Client: The target is an ABM domain-containing protein from Hyphomicrobiales: MFIAMNRFKVVKGEEAAFETVWSSRKTRLDEMNGFIAFRLLKGPEKEDHTLYSSHTTWASKEDFTAWTKSDQFRESHRNAGQPRATPMYLGHPEFEGFETVLSEANPHLPRQAAE

The starting antibody Fv is: VH: EVQLVQSGAEVKKPGASVKVSCKASGYRIIDYDHYWVRQAPGQGLEWIGEILPKHGLFNFNEKFKSRATLTVDTSTSTAYLELSSLRSEDTAVYYCARDTSGDYWGQGTLVTVSS VL: DIQMTQSPSSLSASVGDRVTITCKASQNVYNQLAWFQQKPGKAPKGLIRSASILQSGVPSRFSGSGSGTDFTLTISSLQPEDFATYYCQQYVSTPWTFGQGTKVEIK

Here is the predicted structure of the unmutated complex.
Amino acid sequence: MFIAMNRFKVVKGEEAAFETVWSSRKTRLDEMNGFIAFRLLKGPEKEDHTLYSSHTTWASKEDFTAWTKSDQFRESHRNAGQPRATPMYLGHPEFEGFETVLSEANPHLPRQAAE
Amino acid sequence: EVQLVQSGAEVKKPGASVKVSCKASGYRIIDYDHYWVRQAPGQGLEWIGEILPKHGLFNFNEKFKSRATLTVDTSTSTAYLELSSLRSEDTAVYYCARDTSGDYWGQGTLVTVSS
Amino acid sequence: DIQMTQSPSSLSASVGDRVTITCKASQNVYNQLAWFQQKPGKAPKGLIRSASILQSGVPSRFSGSGSGTDFTLTISSLQPEDFATYYCQQYVSTPWTFGQGTKVEIK
């Protein structure tokens, strides 16, 4: 299982707009082989930004890689190429990828539905 | 204009290593994945592996994983394939390619392995 | 590994002919299939991605179709510059395997 995260330094005051972009976006991730789940995470507030991260879970690193080559991915990036008068985040996103080496679940809780 | 220019032909002995360069121009090398393919004389195409500089990821054909090293030097805009422990069956033309658009390839580098 | 099998291995055709090349995957590759053209002594050139989407600058006489395991490259009216070897490639599961190639020759 592979977890991909893109970290965004969202400009203070742009949090609601940033969240709206993501909630209204058609990612087409559900069409991708090995895609498990997506989450947008709101992290700590810093002096000049609020940290956010996109968080995707994949069956494998190779499944994530195949997504980056897909037209679903290309269509997402085509719209992102349009300039904004005021950027929503500082710099560019920072990518971090993780392969799962240990996994534990609470056996006393119902399995969560795929989100 | 996008261009990939590879290093010149090489003649190697069995057991040696070869390092093939692929100089990119017309784009930022960190923004695109690069993969390596080889073609033995009179044969088809064989995928060796790829580097995803934006994500810090590598994928290899298991056949080459123990002998192949892929790197990118952003300061010189150059991708590299190093293949160690060469054998006569490694005699081939080696190509680099930018796989995001699938339409840009280097001119090829002939590597000849003979005693 | 996903095996990609092309048919035919070679064919002879005349300028103006409609040419059809098939590619069969050993497992579902959805629409993540590319087609490449290679002329002797030259690097491959990308023609089609995602089974049916033409790469930039590729003539409209080239088209691709199919999904799952069965794919087709069609050249609607063969031109002199189209005599080459054609390869399919899947990009669902590593290694990103190529078909064995189909050589299109002048009749």

Where is the site?

Consultant: Mostly on helices, at target E31, K61, E62, F64, T65, A66, T68, K69, D71, F73 and R74. Strands add F2 and F95, and loops add M32, N33 and S70. Antibody residues are marked heavy or light and numbered sequentially along each chain. Every structure and binding effect here is computed, not measured.

Client: With the starting design as template, what do light I53->H, T94->K and W96->T do?

Consultant: The template has no reliable pose, so the original contacts are unknown. Together these mutations give a predicted loss. The variant has no reliable pose either, leaving the cause open.

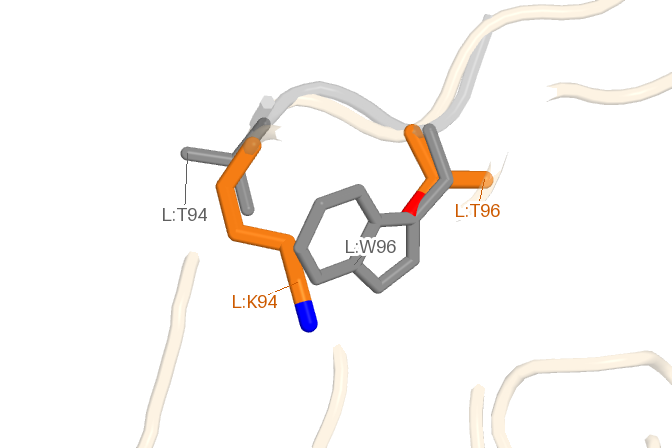
Light W96->T and T94->K are overlaid on the new pose, with old side chains gray, new ones orange, and no target residues (blue in close-ups) near enough to draw. In every panel, a dashed line is a polar contact in that particular model; the text follows the consensus of the predictions, so the two can differ.

Client: And heavy D33->H, in CDR-H1?

Consultant: The aspartate's partners are likewise unknown. Computed binding goes down. A negative charge is removed, but placement remains too uncertain to say whether that is why.

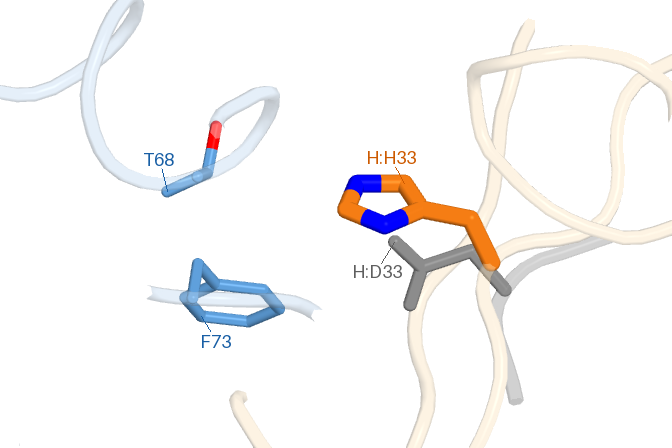
Heavy D33->H is overlaid on the new pose near target T68 and F73.

Client: What about heavy S101->D, in CDR-H3?

Consultant: This serine has no established contacts. Predicted affinity is essentially unchanged. The added charge does not settle the pose, and the template stays.

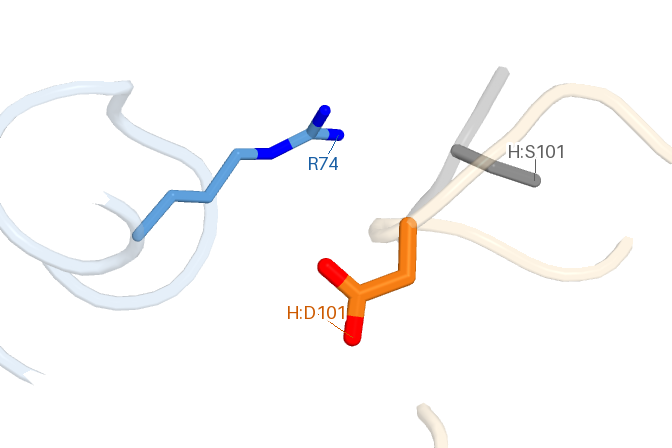
Heavy S101->D is shown with target R74.

Client: Light Y30->L, in CDR-L1?

Consultant: The tyrosine cannot be placed reliably against the target. The variant is more likely to bind, by the model, and becomes the template. A credible pose emerges, with leucine grazing target E31, M32 and N33. A smaller side chain may fit this edge better, though such faint contacts explain little.

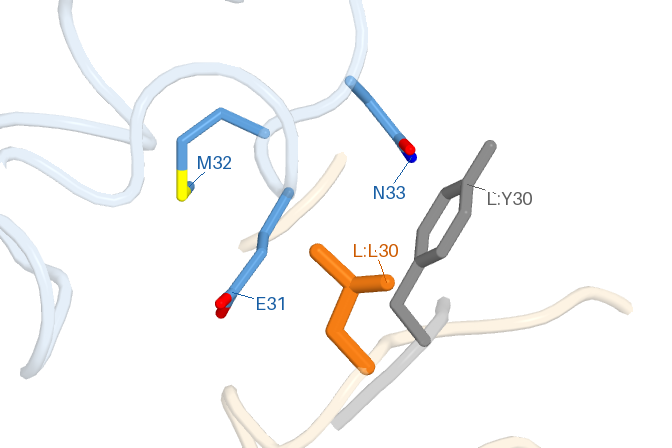
Light Y30->L is shown with target E31, M32 and N33.

Client: What happens with heavy F58->K?

Consultant: This CDR-H2 phenylalanine makes a backbone hydrogen bond to target K61. Predicted affinity increases, and the mutation is kept. Lysine makes the same bond, so the contacts do not explain the gain. A polar side chain may simply suit a position facing solvent.

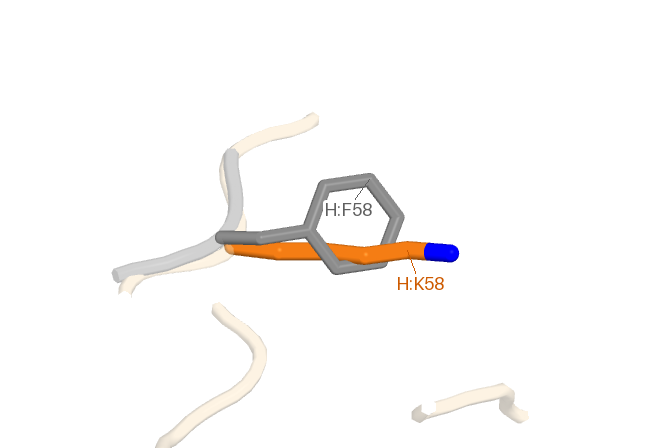
Heavy F58->K is shown with no target residue near enough to draw.

Client: How do heavy H55->Y and T100->Y fare together?

Consultant: The histidine rests against target F64, T68 and F95, while the threonine touches and hydrogen-bonds to target K69. Computed binding goes up, making this the template. Heavy Y55 meets the same three residues, and heavy Y100 lies against K69 without the hydrogen bond. Heavy D33 loses its salt bridge to K69, and light W96 its contact with target A66. Larger rings may compensate by covering more nonpolar surface, but neither mutation can be credited alone.

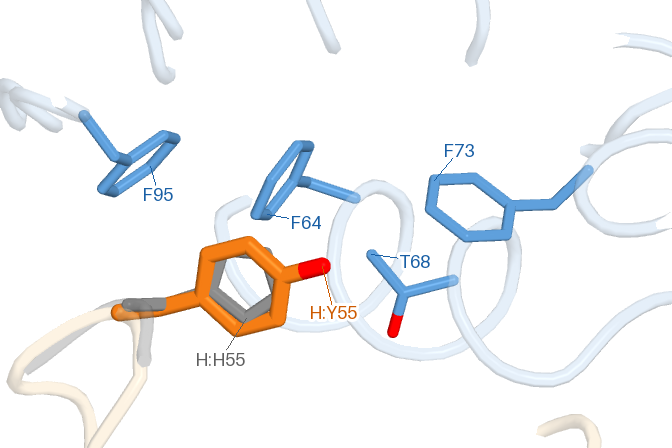
Heavy H55->Y is shown with target F64, T68, F73 and F95.

Client: And light V92->D, in CDR-L3?

Consultant: The valine only brushes target N33 and A66. The result is a predicted loss, so valine stays. Aspartate does hydrogen-bond to N33, but that may not repay the cost of drawing a charge out of water.

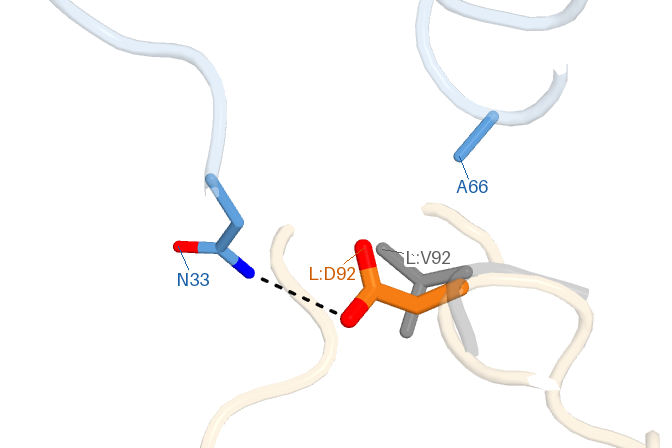
Light V92->D is shown with target N33 and A66.

Client: Light T94->S?

Consultant: The threonine sits against target E62. Computed binding holds about level, and the template is unchanged. Serine keeps the contact, suggesting that threonine's methyl group contributes little.

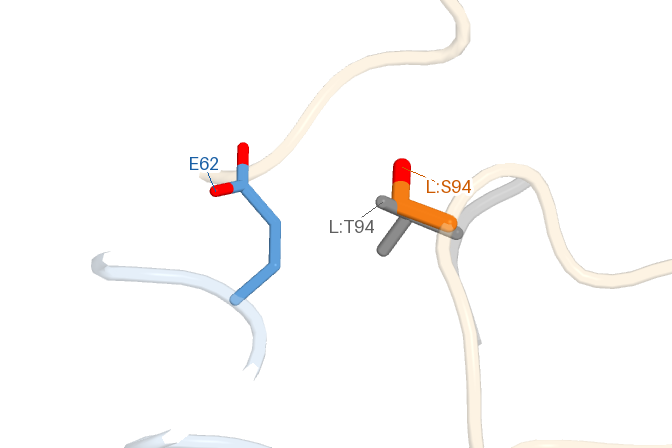
Light T94->S is shown with target E62.

Client: What does heavy N59->R do?

Consultant: This CDR-H2 asparagine hydrogen-bonds to target T65. Predicted affinity decreases sharply, and the mutation is dropped. No reliable pose survives. Arginine is probably too long for this spot, and its charge may be unwelcome near target K61 and K69.

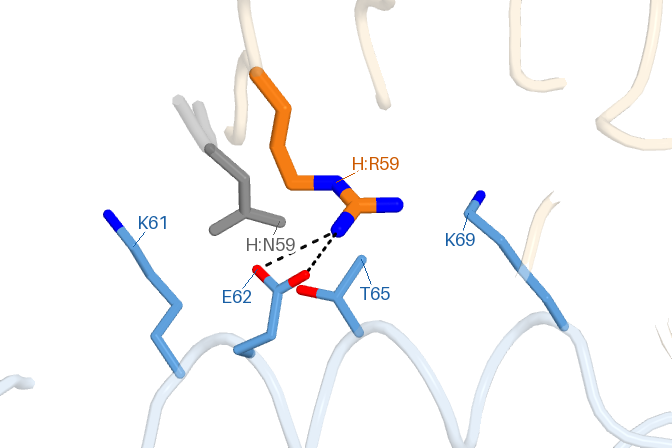
Heavy N59->R is shown with target K61, E62, T65 and K69.

Client: How about heavy Y100->G with light L30->Y and T94->S?

Consultant: In the template these touch target K69, M32 (faintly) and E62, respectively. The variant is less likely to bind, by the model, and is set aside. Glycine hardly reaches K69, light Y30 leans on target N33, and serine still meets E62. Salt bridges form from heavy D33 to K69 and from light R49 to target D71, apparently without compensating. Since the serine was neutral alone, the other two mutations are likelier causes.

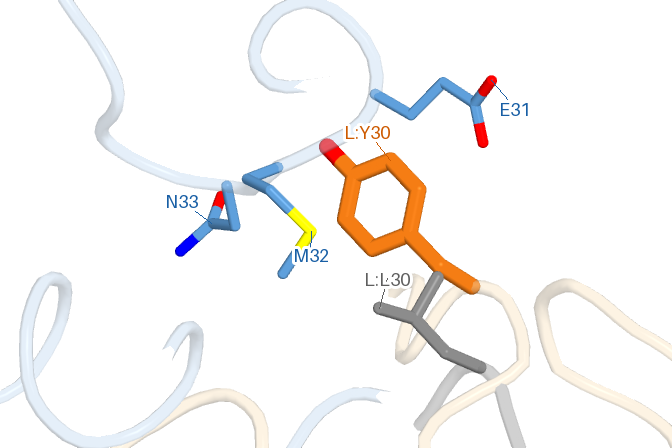
Light L30->Y is shown with target E31, M32 and N33.

Client: And heavy R28->T with light Q32->M and I53->T?

Consultant: Only the glutamine has steady contacts, hydrogen-bonding to the backbone of target A66 and touching S70. This is a predicted gain, and all three enter the template. Light M32 nestles against target A66, K69 and S70, while neither threonine makes a lasting contact. Methionine's flexible, nonpolar chain plausibly suits the alanine and the lysine's hydrocarbon stem, though its effect is not isolated.

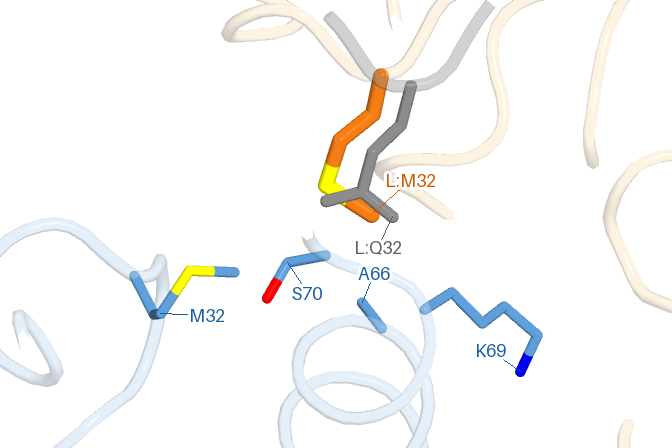
Light Q32->M is shown with target M32, A66, K69 and S70.

Client: What about heavy Y55->F with light L30->N?

Consultant: The tyrosine covers target F64, T68 and F95, and the leucine now rests on target M32. Computed binding goes down, so both stay. Phenylalanine keeps the ring's contacts, but asparagine has no steady partner, and light S50 loses a hydrogen bond to target R74. Losing the leucine's nonpolar contact may be responsible, though the missing tyrosine hydroxyl could also matter.

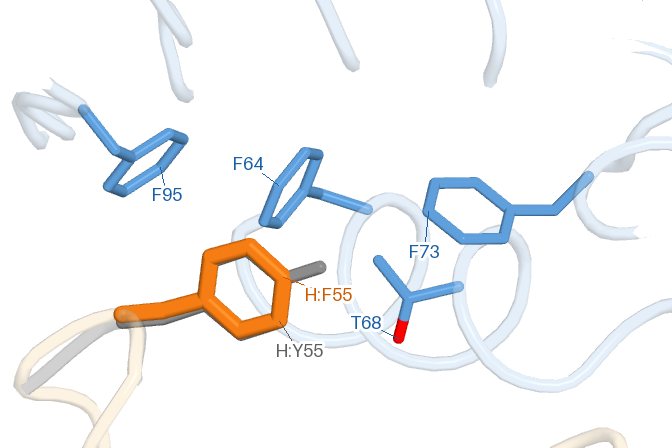
Heavy Y55->F is shown with target F64, T68, F73 and F95.

Client: Heavy Y100->D with light T94->E?

Consultant: In this template the tyrosine lies along target K69 and hydrogen-bonds to R74, while the threonine touches E62. Predicted affinity decreases, and neither mutation is kept. Aspartate finds no steady partner despite those basic neighbours, and glutamate puts its negative charge beside E62. Heavy D33 and D99 pick up K69, and heavy N59 bonds to target K61, but light L30, M32 and S50 each lose a contact. Lost packing and repulsion could both contribute.

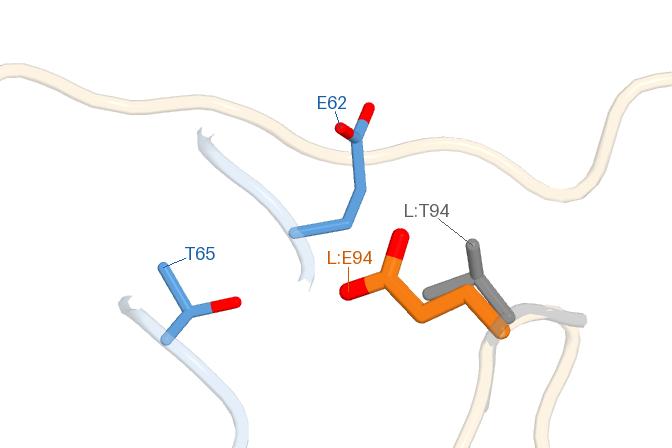
Light T94->E is shown with target E62 and T65.

Client: What do heavy E50->Y and light Y91->G do?

Consultant: Both original residues hold target K69, the glutamate by a salt bridge and the tyrosine by packing. The predicted loss is large, and the template stands. The variant has no dependable pose, probably because the lysine loses a countercharge and an aromatic wall at once.

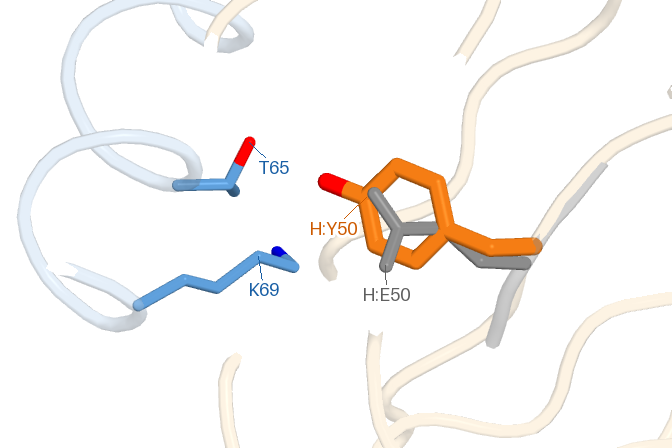
Heavy E50->Y is overlaid on the template's pose near target T65 and K69.

Client: And heavy Y55->N?

Consultant: That again replaces the ring against target F64, T68 and F95. By the model, this variant is less likely to bind, so tyrosine remains. Asparagine reaches only F95, and light L30 slips off target M32. A small polar side chain seems unable to cover this largely aromatic patch.

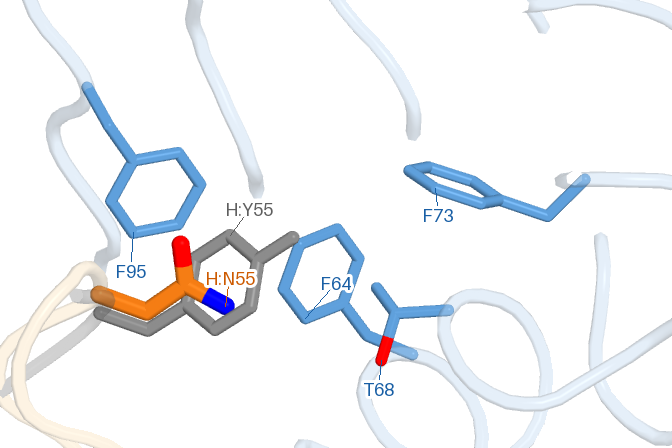
Heavy Y55->N is shown with target F64, T68, F73 and F95.

Client: How about heavy L57->F and Y100->K with light Y91->W?

Consultant: The leucine fits against target F2, K61 and F64. Both tyrosines flank target K69, and the heavy one also bonds to R74. Computed binding goes down steeply, and the variant is discarded. Its pose is unreliable. The bulkier rings may crowd the interface, and lysine may repel K69 and R74, but these effects cannot be separated.

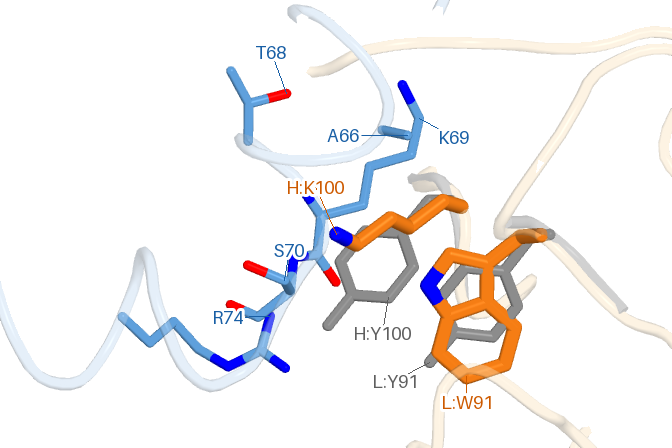
Heavy Y100->K and light Y91->W are overlaid on the template's pose near target A66, T68, K69, S70 and R74.

Client: What about heavy Y55->H and Y100->T with light M32->Q?

Consultant: These restore starting residues. Heavy Y55 currently meets target F64, T68 and F95, heavy Y100 meets K69 and R74, and light M32 meets A66, K69 and S70. The outcome is a predicted loss, leaving the template in place. Histidine keeps the same partners, while threonine and glutamine regain their hydrogen bonds. Heavy D33, heavy N59 and light W96 gain contacts, but heavy L57, light L30 and light S50 lose some. Broad packing seems to be worth more here than the recovered polar bonds.

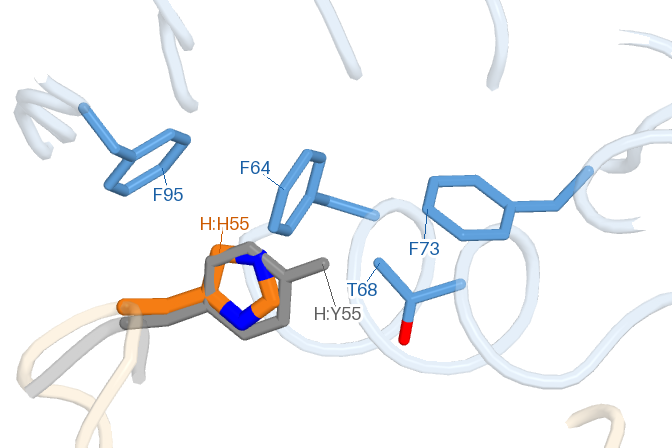
Heavy Y55->H is shown with target F64, T68, F73 and F95.

Client: Which design is best overall?

Consultant: The template carrying heavy R28->T, H55->Y, F58->K and T100->Y with light Y30->L, Q32->M and I53->T. It has a confidently modelled interface and is predicted to be far more likely to bind than the start: VH: EVQLVQSGAEVKKPGASVKVSCKASGYTIIDYDHYWVRQAPGQGLEWIGEILPKYGLKNFNEKFKSRATLTVDTSTSTAYLELSSLRSEDTAVYYCARDYSGDYWGQGTLVTVSS VL: DIQMTQSPSSLSASVGDRVTITCKASQNVLNMLAWFQQKPGKAPKGLIRSASTLQSGVPSRFSGSGSGTDFTLTISSLQPEDFATYYCQQYVSTPWTFGQGTKVEIK

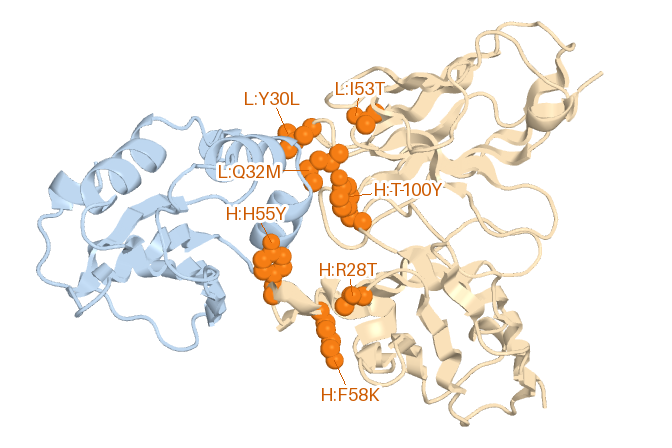
The final complex has the target in pale blue, the antibody in pale orange, and side chains that differ from the start as orange spheres.

Client: So what does this target want from a binder?

Consultant: The predictions favor enclosing target K69 with an acid at heavy E50, aromatics at heavy Y100, light Y91 and light W96, and a flexible nonpolar chain at light M32. For the patch around target F2, F64 and F95, they favor a large ring at heavy Y55 beside heavy L57. Light L30 supplies a modest nonpolar contact with target M32.

Compact polar residues complete the modelled interface: heavy N59 bonds to target T65, light N31 to D71, and light S50 to D71 and R74. Light position 94 accepts threonine or serine.

The predictions argue against arginine at heavy 59, aspartate at light 92 and a small polar residue at heavy 55. Less certainly, because those mutations came in combinations, they discourage an acid facing target E62, a charge at heavy 100, and stripping or crowding the side chains around target K69.